# Mutating a nanobody against a CASTOR ACT domain

How can a protein grip a surface that mixes positive charge, greasy side chains and exposed backbone? The site here, on a CASTOR ACT domain-containing protein from Sutterellaceae, combines an arginine-rich helix with neighbouring strands and loops. Covering it displaces water, so buried polar groups need new partners and nonpolar groups need a close fit.

The target, possibly one domain of the full protein: MTNALKIETFPYYFAIAKIRNPASINWKSPFVFVGKTDDELSLVALESEGPSDAYPVDRGYRMMRVAGTLDMSLTGILARISKVLADEEIPIFAVSTYNTDYILVKSHTFRNAIQALSRAGYLVSNEIS

The starting nanobody: QVQLQESGGGLVQPGGSLRLSCAASGSTEDIFQMGWYRQAPGKQRELVAAINLGGNTLYADSVKGRFTISRDNAKNTVYLQMNSLKPEDTAVYYCTANDFDAFTDYWGQGTQVTVSS

In silico complex, binder last:
């Protein structure tokens, strides 16, 4: 297969926060990422939907997703994307799901991230079903 | 703002060819990628082909080998060469453009392609 790998973007701002009360999570949102560990309850969500009890909150993220469903045996996809962005000195937050990888960057770096990924051979566009 | 103008649609027999064009005008300096989507009656809109500034391309599996996307860098214009057309290619074809902000994708009004005997 000779098609370029597609990266989907979303026309939303996201926040990364610690929260105390899981009952405040809006599960009707199209995007909810929760990390529960022995140390924290972490939430990545639309900036407009963040619970009021969240602290600390890191706002102003844009999100990208590798399009499609990745075979569990594939290697190096997140590593290659991360290297492209690292070479541009762009910090990332990465979240993997069963289907694919999500990458968050600060909004002020988003233009540079798209340029770098496009130069590296990725097709980057808003998600369209 | 960016305006997209499609042309080249029409009626063609199976096995025929068409070439779609899409010209971008207005504030085009931030356009980094252009492409084509299509929507047949009663179906969801689907990606057909896209091309970025580096010339990297993506095709839907259903059109790969038959359709070719190309661009004229100087004119902010993309073309879709559609060969070996089939009745299932019948749809409205939309030109799209992506800018670096990615809050707004731009869409043309669409051009009808009809493949029937």
């Amino acid at each position: 297969m000779t098609n370029a790998l597609k990266i989907e973007t979303f026309p939303y701002y996201f926040a990364i926060a610690k929260i105390r009360n899981p009952a405040s999570i809006n599960w009707k949102s199209p995007f909810v990422f929760v990390g529960k560990t022995d140390d924290e309850l972490s939430l990545v969500a639309l900036e407009s939907e963040g619970p009021s009890d969240a602290y600390p909150v890191d706002r102003g993220y844009r999100m990208m997703r590798v399009a499609g469903t990745l075979d569990m045996s594939l290697t190096g996809i997140l590593a290659r994307i991360s290297k492209v962005l690292a070479d541009e000195e762009i910090p990332i937050f990465a979240v993997s799901t069963y289907n694919t990888d999500y990458i968050l960057v600060k909004s002020h770096t988003f233009r540079n991230a798209i340029q770098a990924l496009s130069r590296a051979g990725y097709l980057v566009s808003n998600e369209i079903s | 703002q960016v305006q997209l103008q499609e042309s080249g649609g029409g009626l063609v027999q199976p096995g025929g060819s068409l070439r779609l064009s899409c010209a971008a005008s207005g504030s085009t300096e931030d356009i980094f990628q252009m492409g084509w989507y299509r929507q047949a009656p009663g179906k969801q809109r689907e990606l057909v082909a896209a091309i970025n500034l580096g010339g990297n391309t993506l095709y839907a599996d259903s059109v790969k080998g038959r359709f070719t996307i190309s661009r004229d860098n100087a004119k902010n214009t993309v073309y879709l060469q559609m060969n070996s057309l089939k009745p299932e290619d019948t749809a409205v074809y939309y030109c799209t453009a992506n800018d670096f902000d990615a809050f707004t994708d731009y869409w043309g009004q669409g051009t009808q392609v009809t493949v029937s005997s």

Residues are numbered sequentially along each chain, without antibody numbering. All structures and effects come from computation, and none from experiment. Each step mutates the template, meaning the best design so far, and is compared with it. Mutations always belong to the binder, mostly to its binding loops, CDR1, CDR2 and CDR3.

## Step 1: Asn56→Asp, Phe100→Val, Asp105→Asn

Asn56 in CDR2 rests on the target's Gly121. In CDR3, Phe100 covers the target's helix at Arg111, Ile114 and Gln115, and Asp105 touches its Asn126. What follows from moving a charge and shrinking Phe100?

Result: The combination is predicted to impair binding. The model finds no reliable placement. Valine may cover too little of the helix, but its effect is not isolated.

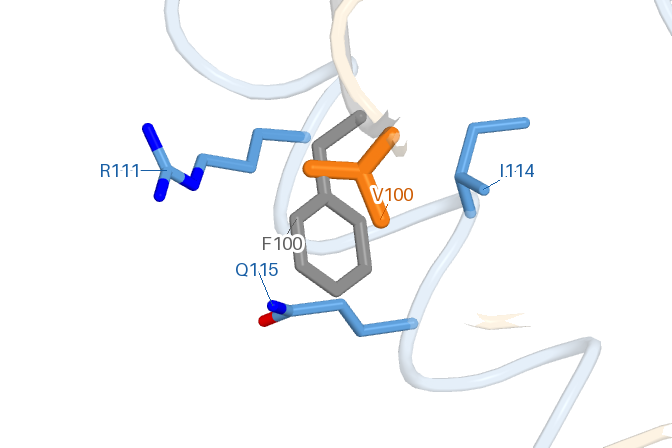
Phe100→Val beside the target's Arg111, Ile114 and Gln115, with the old side chain gray, the new one orange and target residues blue. These views use one predicted model apiece and draw its polar contacts as dashes; the discussion ignores those that don't recur across predictions.

## Step 2: Asn56→Gly, Tyr59→Asp, Asp105→Ser

Asn56 and Asp105 meet the target's Gly121 and Asn126, while the backbone of Tyr59 in CDR2 hydrogen-bonds to its Asn3. How do smaller side chains fare?

Result: This variant is less likely to bind, by the model. Its position is uncertain. Lost contact surface or a looser CDR2 could be responsible.

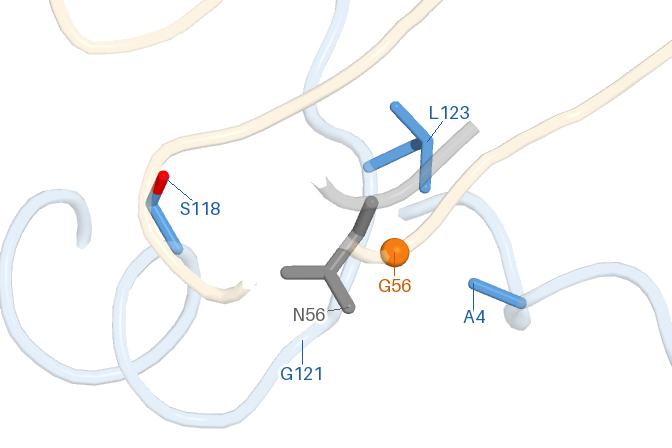
Asn56→Gly near the target's Ser118, Gly121 and Leu123.

## Step 3: Ala102→Phe

Ala102 in CDR3 touches the target's Phe110, and its backbone hydrogen-bonds to Arg62 and Asn126. What does a ring do here?

Result: The mutation is predicted to be deleterious. No dependable complex emerges. With the backbone so close to the target, there is probably little room for a ring.

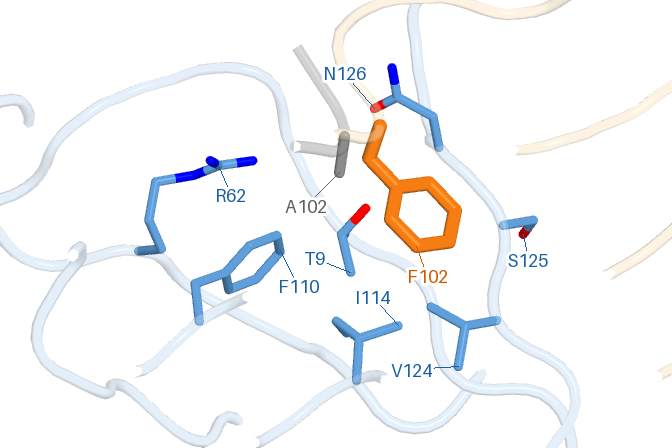
Ala102→Phe among the target's Arg62, Phe110 and Asn126.

## Step 4: Tyr59→Lys, Phe100→Lys, Asp105→Ser

Tyr59 bonds through its backbone to the target's Asn3, Phe100 lies on the helix, and Asp105 meets Asn126. How does a more positive binder fare?

Result: These mutations are predicted to be harmful. The model cannot settle on an arrangement. Lys100 might repel the target's Arg111, though the other changes may contribute.

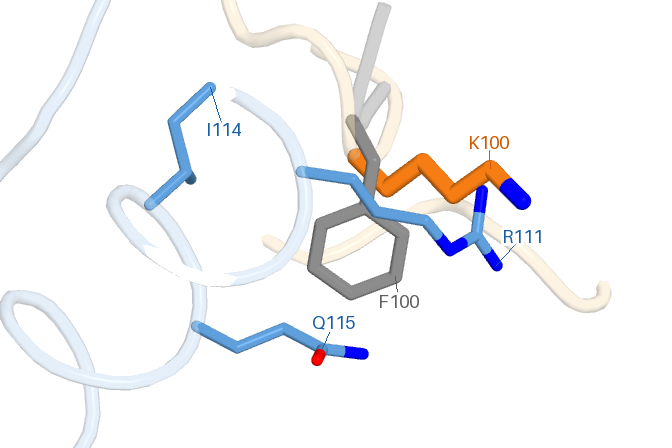
Phe100→Lys near the target's Arg111, Ile114 and Gln115, with the variant laid onto the template's pose.

## Step 5: Leu58→Thr

Leu58 in CDR2 sits against the target's Asn3, Lys6 and Leu123. What happens with a shorter, more polar residue?

Result: Threonine is predicted to impair binding. The docking becomes unreliable. Leucine probably provides nonpolar reach toward the target's Leu123 and the stem of Lys6 that threonine lacks.

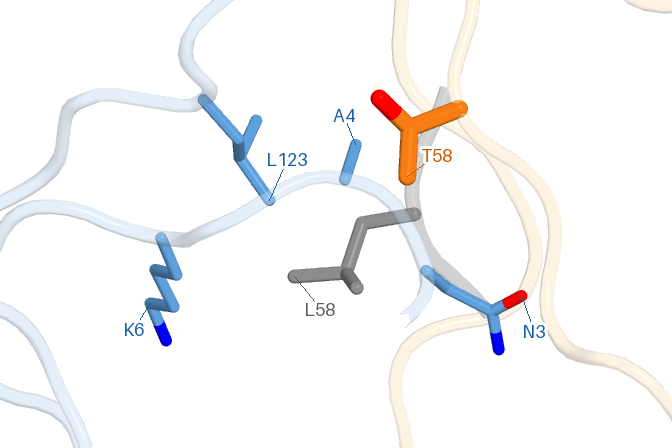
Leu58→Thr beside the target's Asn3, Lys6 and Leu123.

## Step 6: Asn52→Trp, Asp105→Arg

Asn52 in CDR2 hydrogen-bonds to the target's backbone at Ser118 and Tyr122, and Asp105 touches Asn126. What is the effect of two large replacements?

Result: The model rates this pair less likely to bind. It offers no trustworthy structure. Tryptophan probably cannot reproduce the small amide's bonds, and arginine may also crowd its site.

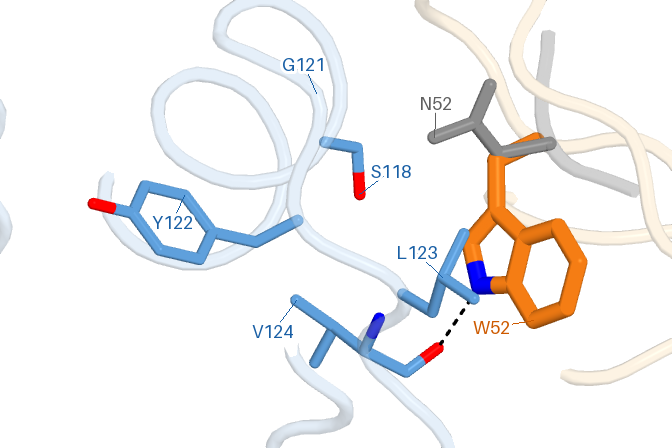
Asn52→Trp near the target's Ser118, Tyr122 and Leu123.

## Step 7: Phe32→Tyr, Asn56→Phe, Asp105→Pro

Phe32 in CDR1 lies on the target's Ile114 and Val124, Asn56 on Gly121, and Asp105 on Asn126. What do a hydroxyl, an aromatic ring and a proline do together?

Result: The set is predicted to improve binding and becomes the template. Tyr32 keeps the old contacts and adds a hydrogen bond to the target's Val124 backbone. Phe56 spreads over Ala120 and Gly121, and Pro105 still meets Asn126, while the binder's Leu58 loses touch with Leu123. The new bond, wider coverage and a stiffer CDR3 are all plausible contributors.

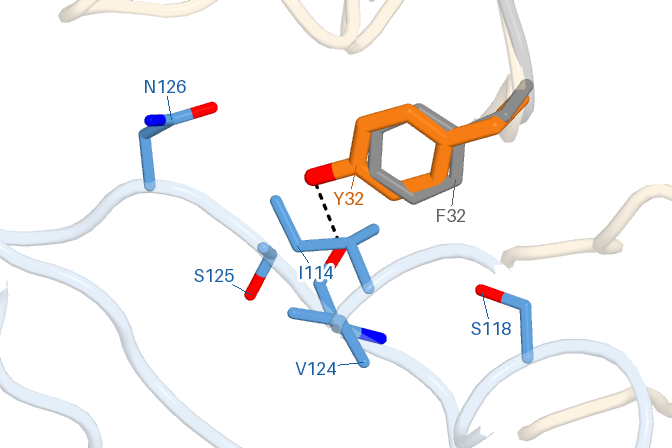
Phe32→Tyr beside the target's Ile114, Ser118 and Val124.

## Step 8: Thr104→Arg

Thr104 in CDR3 touches the target's Pro11. Does a long, charged side chain change matters?

Result: The mutation is predicted to be neutral, and the template keeps threonine. Arg104 also touches Pro11, while the binder's Lys64 and Phe103 pick up the target's Met1 and Tyr12. The new charge finds no partner and may simply face water.

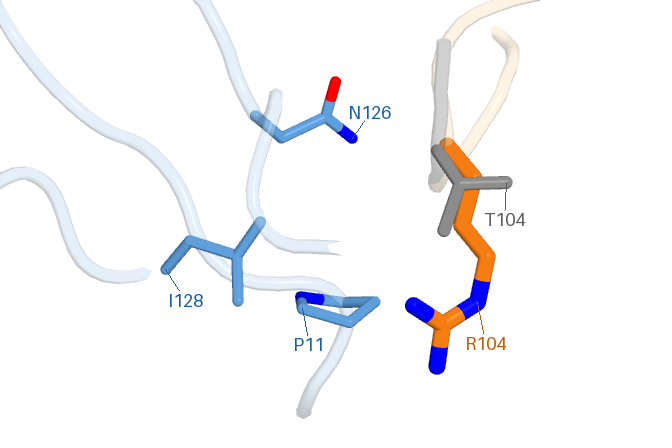
Thr104→Arg near the target's Pro11, Asn126 and Ile128.

## Step 9: Asn98→Thr

Asn98 in CDR3 rests against the target's Ser125. How does another small polar residue compare?

Result: Threonine is predicted to be strongly deleterious. The binder has no well-defined position. Branching next to the backbone may distort the loop or crowd the target's strand.

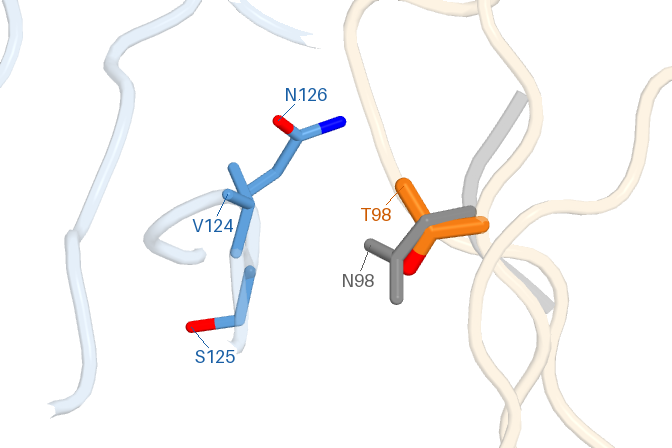
Asn98→Thr beside the target's Val124, Ser125 and Asn126.

## Step 10: Thr57→Lys, Tyr59→Leu, Phe103→Gly

Thr57 in CDR2 pairs backbone to backbone with the target's Ala4, and Tyr59 bonds to Asn3. Phe103 in CDR3 nestles against Pro11, Tyr13 and Arg62, with a backbone bond to Asn126. What follows when both loops change?

Result: Binding is predicted to be greatly impaired. No credible complex forms in the model. Removing the Phe103 ring is a likely cause, although the CDR2 mutations cannot be excluded.

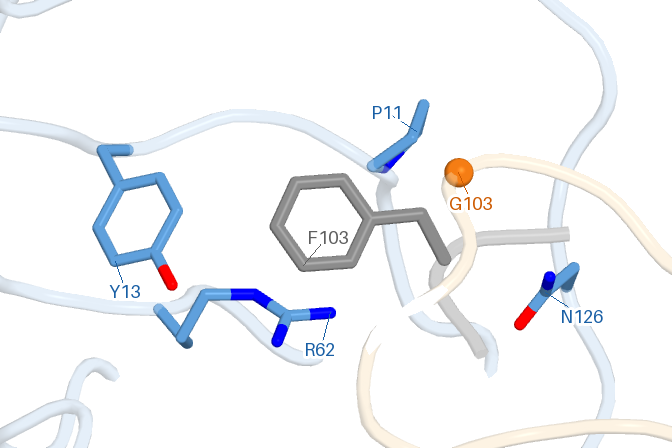
Phe103→Gly near the target's Pro11, Tyr13 and Arg62.

## Step 11: Phe56→Trp, Phe100→Leu, Pro105→Val

Phe56 covers the target's Ala120 and Gly121, Phe100 its helix, and Pro105 its Asn126. What comes of exchanging nonpolar shapes?

Result: This variant is far less likely to bind, by the model. Its placement is unresolved. Tryptophan may be too large or valine may relax CDR3, but this step cannot separate the mutations.

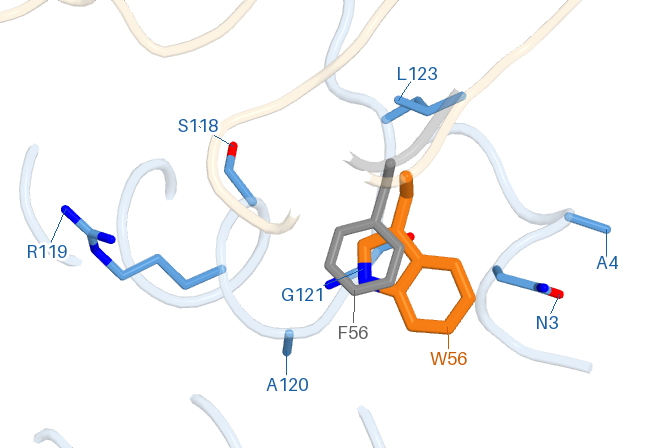
Phe56→Trp near the target's Arg119, Ala120 and Gly121.

## Step 12: Asn52→Ile, Asn98→Glu

Asn52 bonds to the target's backbone at Ser118 and Tyr122 and touches Leu123. Asn98 meets Ser125. How do a hydrocarbon and a longer acid compare with these amides?

Result: The pair is predicted to be very harmful. The model gives no firm docking. Isoleucine has no side-chain group for hydrogen bonding, and glutamate may be too long.

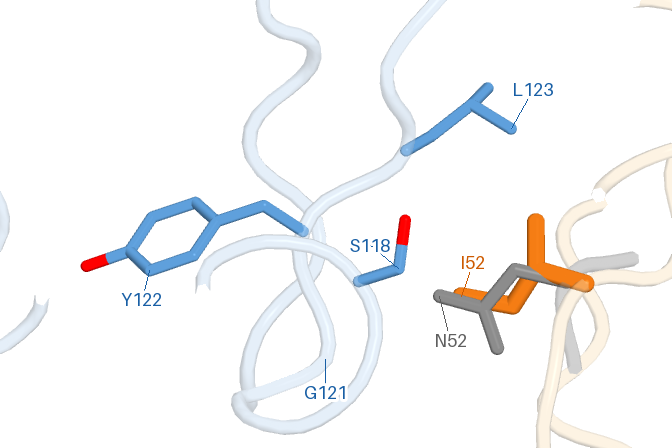
Asn52→Ile beside the target's Ser118, Tyr122 and Leu123.

## Step 13: Pro105→Tyr

Pro105 lies against the target's Asn126. What does a larger, aromatic ring do there?

Result: Tyrosine is predicted to impair binding severely. The complex can no longer be modelled with confidence. The cause may be added bulk, the loss of proline's backbone constraint, or both.

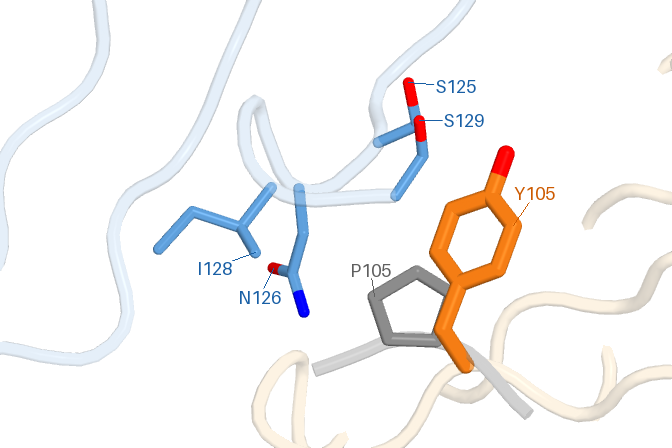
Pro105→Tyr near the target's Asn126, Ile128 and Ser129.

## Step 14: Asp30→Gly, Phe103→Pro

Asp30 in CDR1 forms a salt bridge with the target's Arg111. Phe103 touches Pro11, Tyr13 and Arg62 and bonds through its backbone to Asn126. What happens when one loop gains flexibility and the other rigidity?

Result: These mutations are predicted to be deleterious. Gly30 makes no lasting contact, and Pro103 retains only Pro11. The binder's Tyr32 and Thr57 lose their hydrogen bonds, and Asn98 leaves Ser125. New contacts from its Gln33, Tyr37 and Asn52 apparently cannot offset these losses.

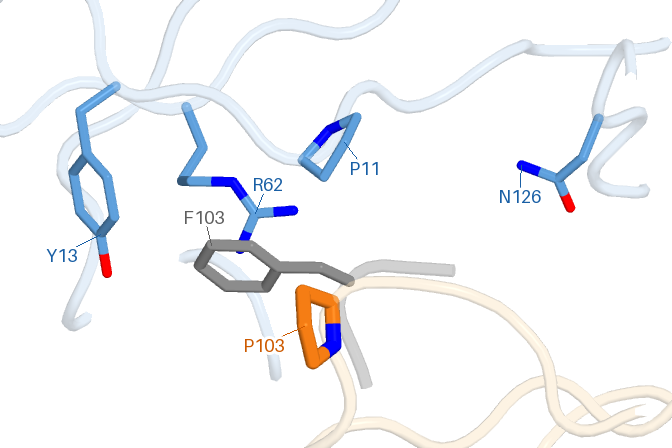
Phe103→Pro near the target's Pro11, Tyr13 and Arg62.

## Step 15: Asn98→Asp

Asn98 touches the target's Ser125. What does a negative charge do when the shape hardly changes?

Result: Aspartate is predicted to be beneficial and joins the template. It only grazes the target's Val124, Ser125 and Asn126, while the binder's Leu58 regains Leu123. These contacts do not really explain the gain. Keeping asparagine's shape may avoid the problems suspected for threonine and glutamate.

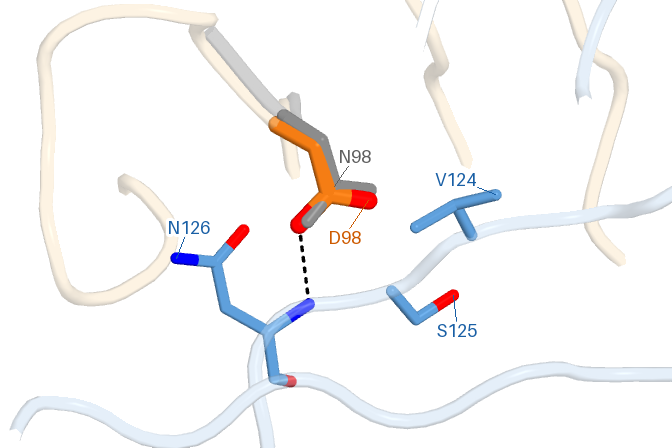
Asn98→Asp beside the target's Val124, Ser125 and Asn126.

## Step 16: Gln33→Leu, Gly54→Tyr

Gln33 in CDR1 touches the target's Leu123 and hydrogen-bonds to Ser125 and the Val124 backbone. Gly54 in CDR2 has no persistent partner. How does trading these bonds for more nonpolar surface turn out?

Result: The pair is predicted to be helpful, and both mutations are carried forward. Leu33 lies on the target's Leu123 and Ser125, and Tyr54 reaches Ser118 and Arg119. The binder's Asp98 now contacts and hydrogen-bonds to Asn126, while Tyr32 loses its bond to Val124. Broader coverage probably outweighs the lost bonds, though neither mutation is tested alone.

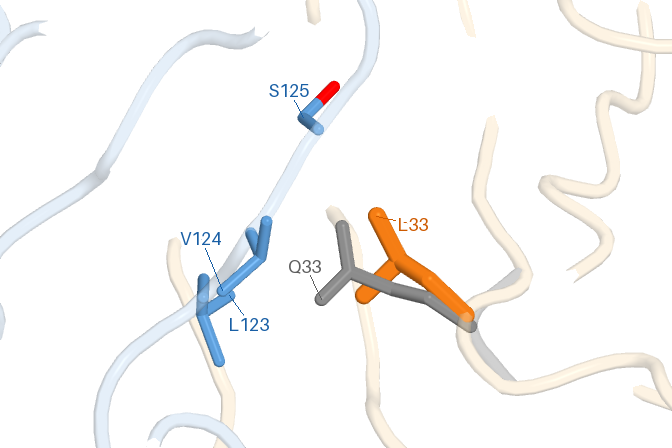
Gln33→Leu beside the target's Leu123, Val124 and Ser125.

## Step 17: Tyr32→Asp, Asp98→Asn, Phe100→Leu

Tyr32 covers the target's Ile114 and Val124, Asp98 bonds to Asn126, and Phe100 lies on Arg111, Ile114 and Gln115. What follows from replacing both rings and relocating a charge?

Result: Together the mutations are predicted to be harmless, with no clear gain, so the template stays. Asp32 hydrogen-bonds to the target's Ser118, Asn98 returns to Ser125, and Leu100 keeps the helix contacts. The binder's Ala102 and Phe103 gain backbone bonds to Asn126, perhaps balancing the losses. Leucine can evidently serve at position 100 here, suggesting it is not the sole problem in step 11.

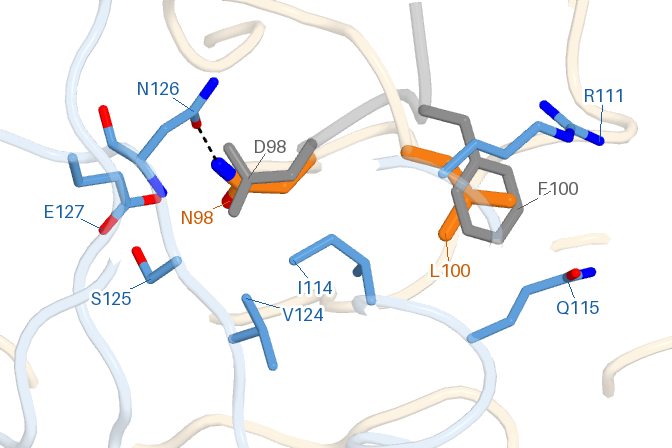
Phe100→Leu and Asp98→Asn near the target's Arg111, Ile114, Gln115, Ser125 and Asn126.

## Step 18: Asp30→Gly, Tyr54→Ala, Phe103→Pro

Asp30 pairs with the target's Arg111, Tyr54 rests on Ser118 and Arg119, and Phe103 meets Pro11, Tyr13 and Arg62. How does this template respond to smaller residues?

Result: The variant is less likely to bind, by the model. Gly30 loses the salt bridge, Ala54 only skims the helix, and Pro103 just brushes Pro11 and Asn126. The binder's Asp98 and Asp101 lose their links to Asn126 and Arg111. Gains at its Tyr32, Ala50 and Leu53 seem too small to replace the lost charge pairing and ring contacts.

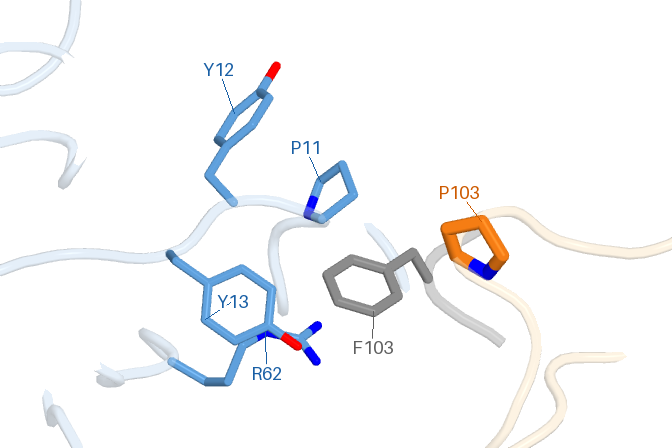
Phe103→Pro near the target's Pro11, Tyr12, Tyr13 and Arg62.

## The final design

The best design comes from step 16 and carries Phe32→Tyr, Gln33→Leu, Gly54→Tyr, Asn56→Phe, Asn98→Asp and Asp105→Pro. It is predicted to bind far better than the start, with a confidently modelled interface.

Its sequence: QVQLQESGGGLVQPGGSLRLSCAASGSTEDIYLMGWYRQAPGKQRELVAAINLYGFTLYADSVKGRFTISRDNAKNTVYLQMNSLKPEDTAVYYCTADDFDAFTPYWGQGTQVTVSS

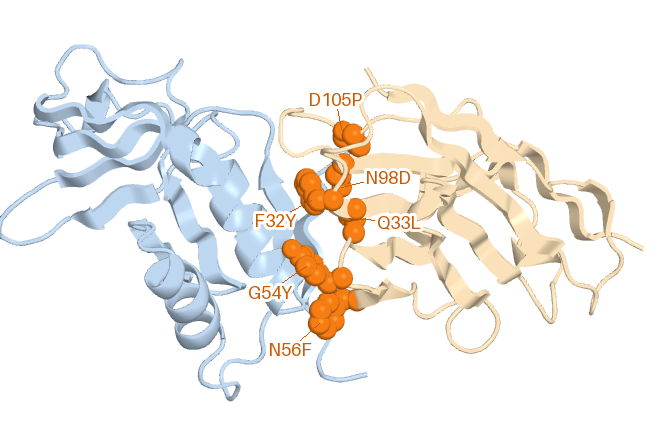
The final complex, with the target pale blue, the binder pale orange and side chains that differ from the start as orange spheres.

## What this target wants

Along the target's helix, the predictions favor acids at binder positions 30 and 101 facing Arg111, phenylalanine or leucine at 100 over Ile114, and tyrosine at 54 over Ser118 and Arg119. Nearby, they favor Asn52 bonding to the target's backbone and Phe56 covering Gly121.

On the target's strand, they favor leucines at binder positions 33 and 58 around Leu123, Tyr32 against Val124, and a short, unbranched acid at 98 beside Asn126. In CDR3, they favor a small residue at 102, a ring at 103 against the target's Pro11, Tyr13 and Arg62, and proline at 105. The binder's framework residues Tyr37 and Trp107 complete the contact at the target's Ile128.

Single mutations warn against threonine at 58 or 98, phenylalanine at 102 and tyrosine at 105. Replacing Asn52 or Tyr59, or stripping Asp30 and Phe103, is also disfavored, but that evidence comes only from combinations, as does the support for every retained mutation except Asp98.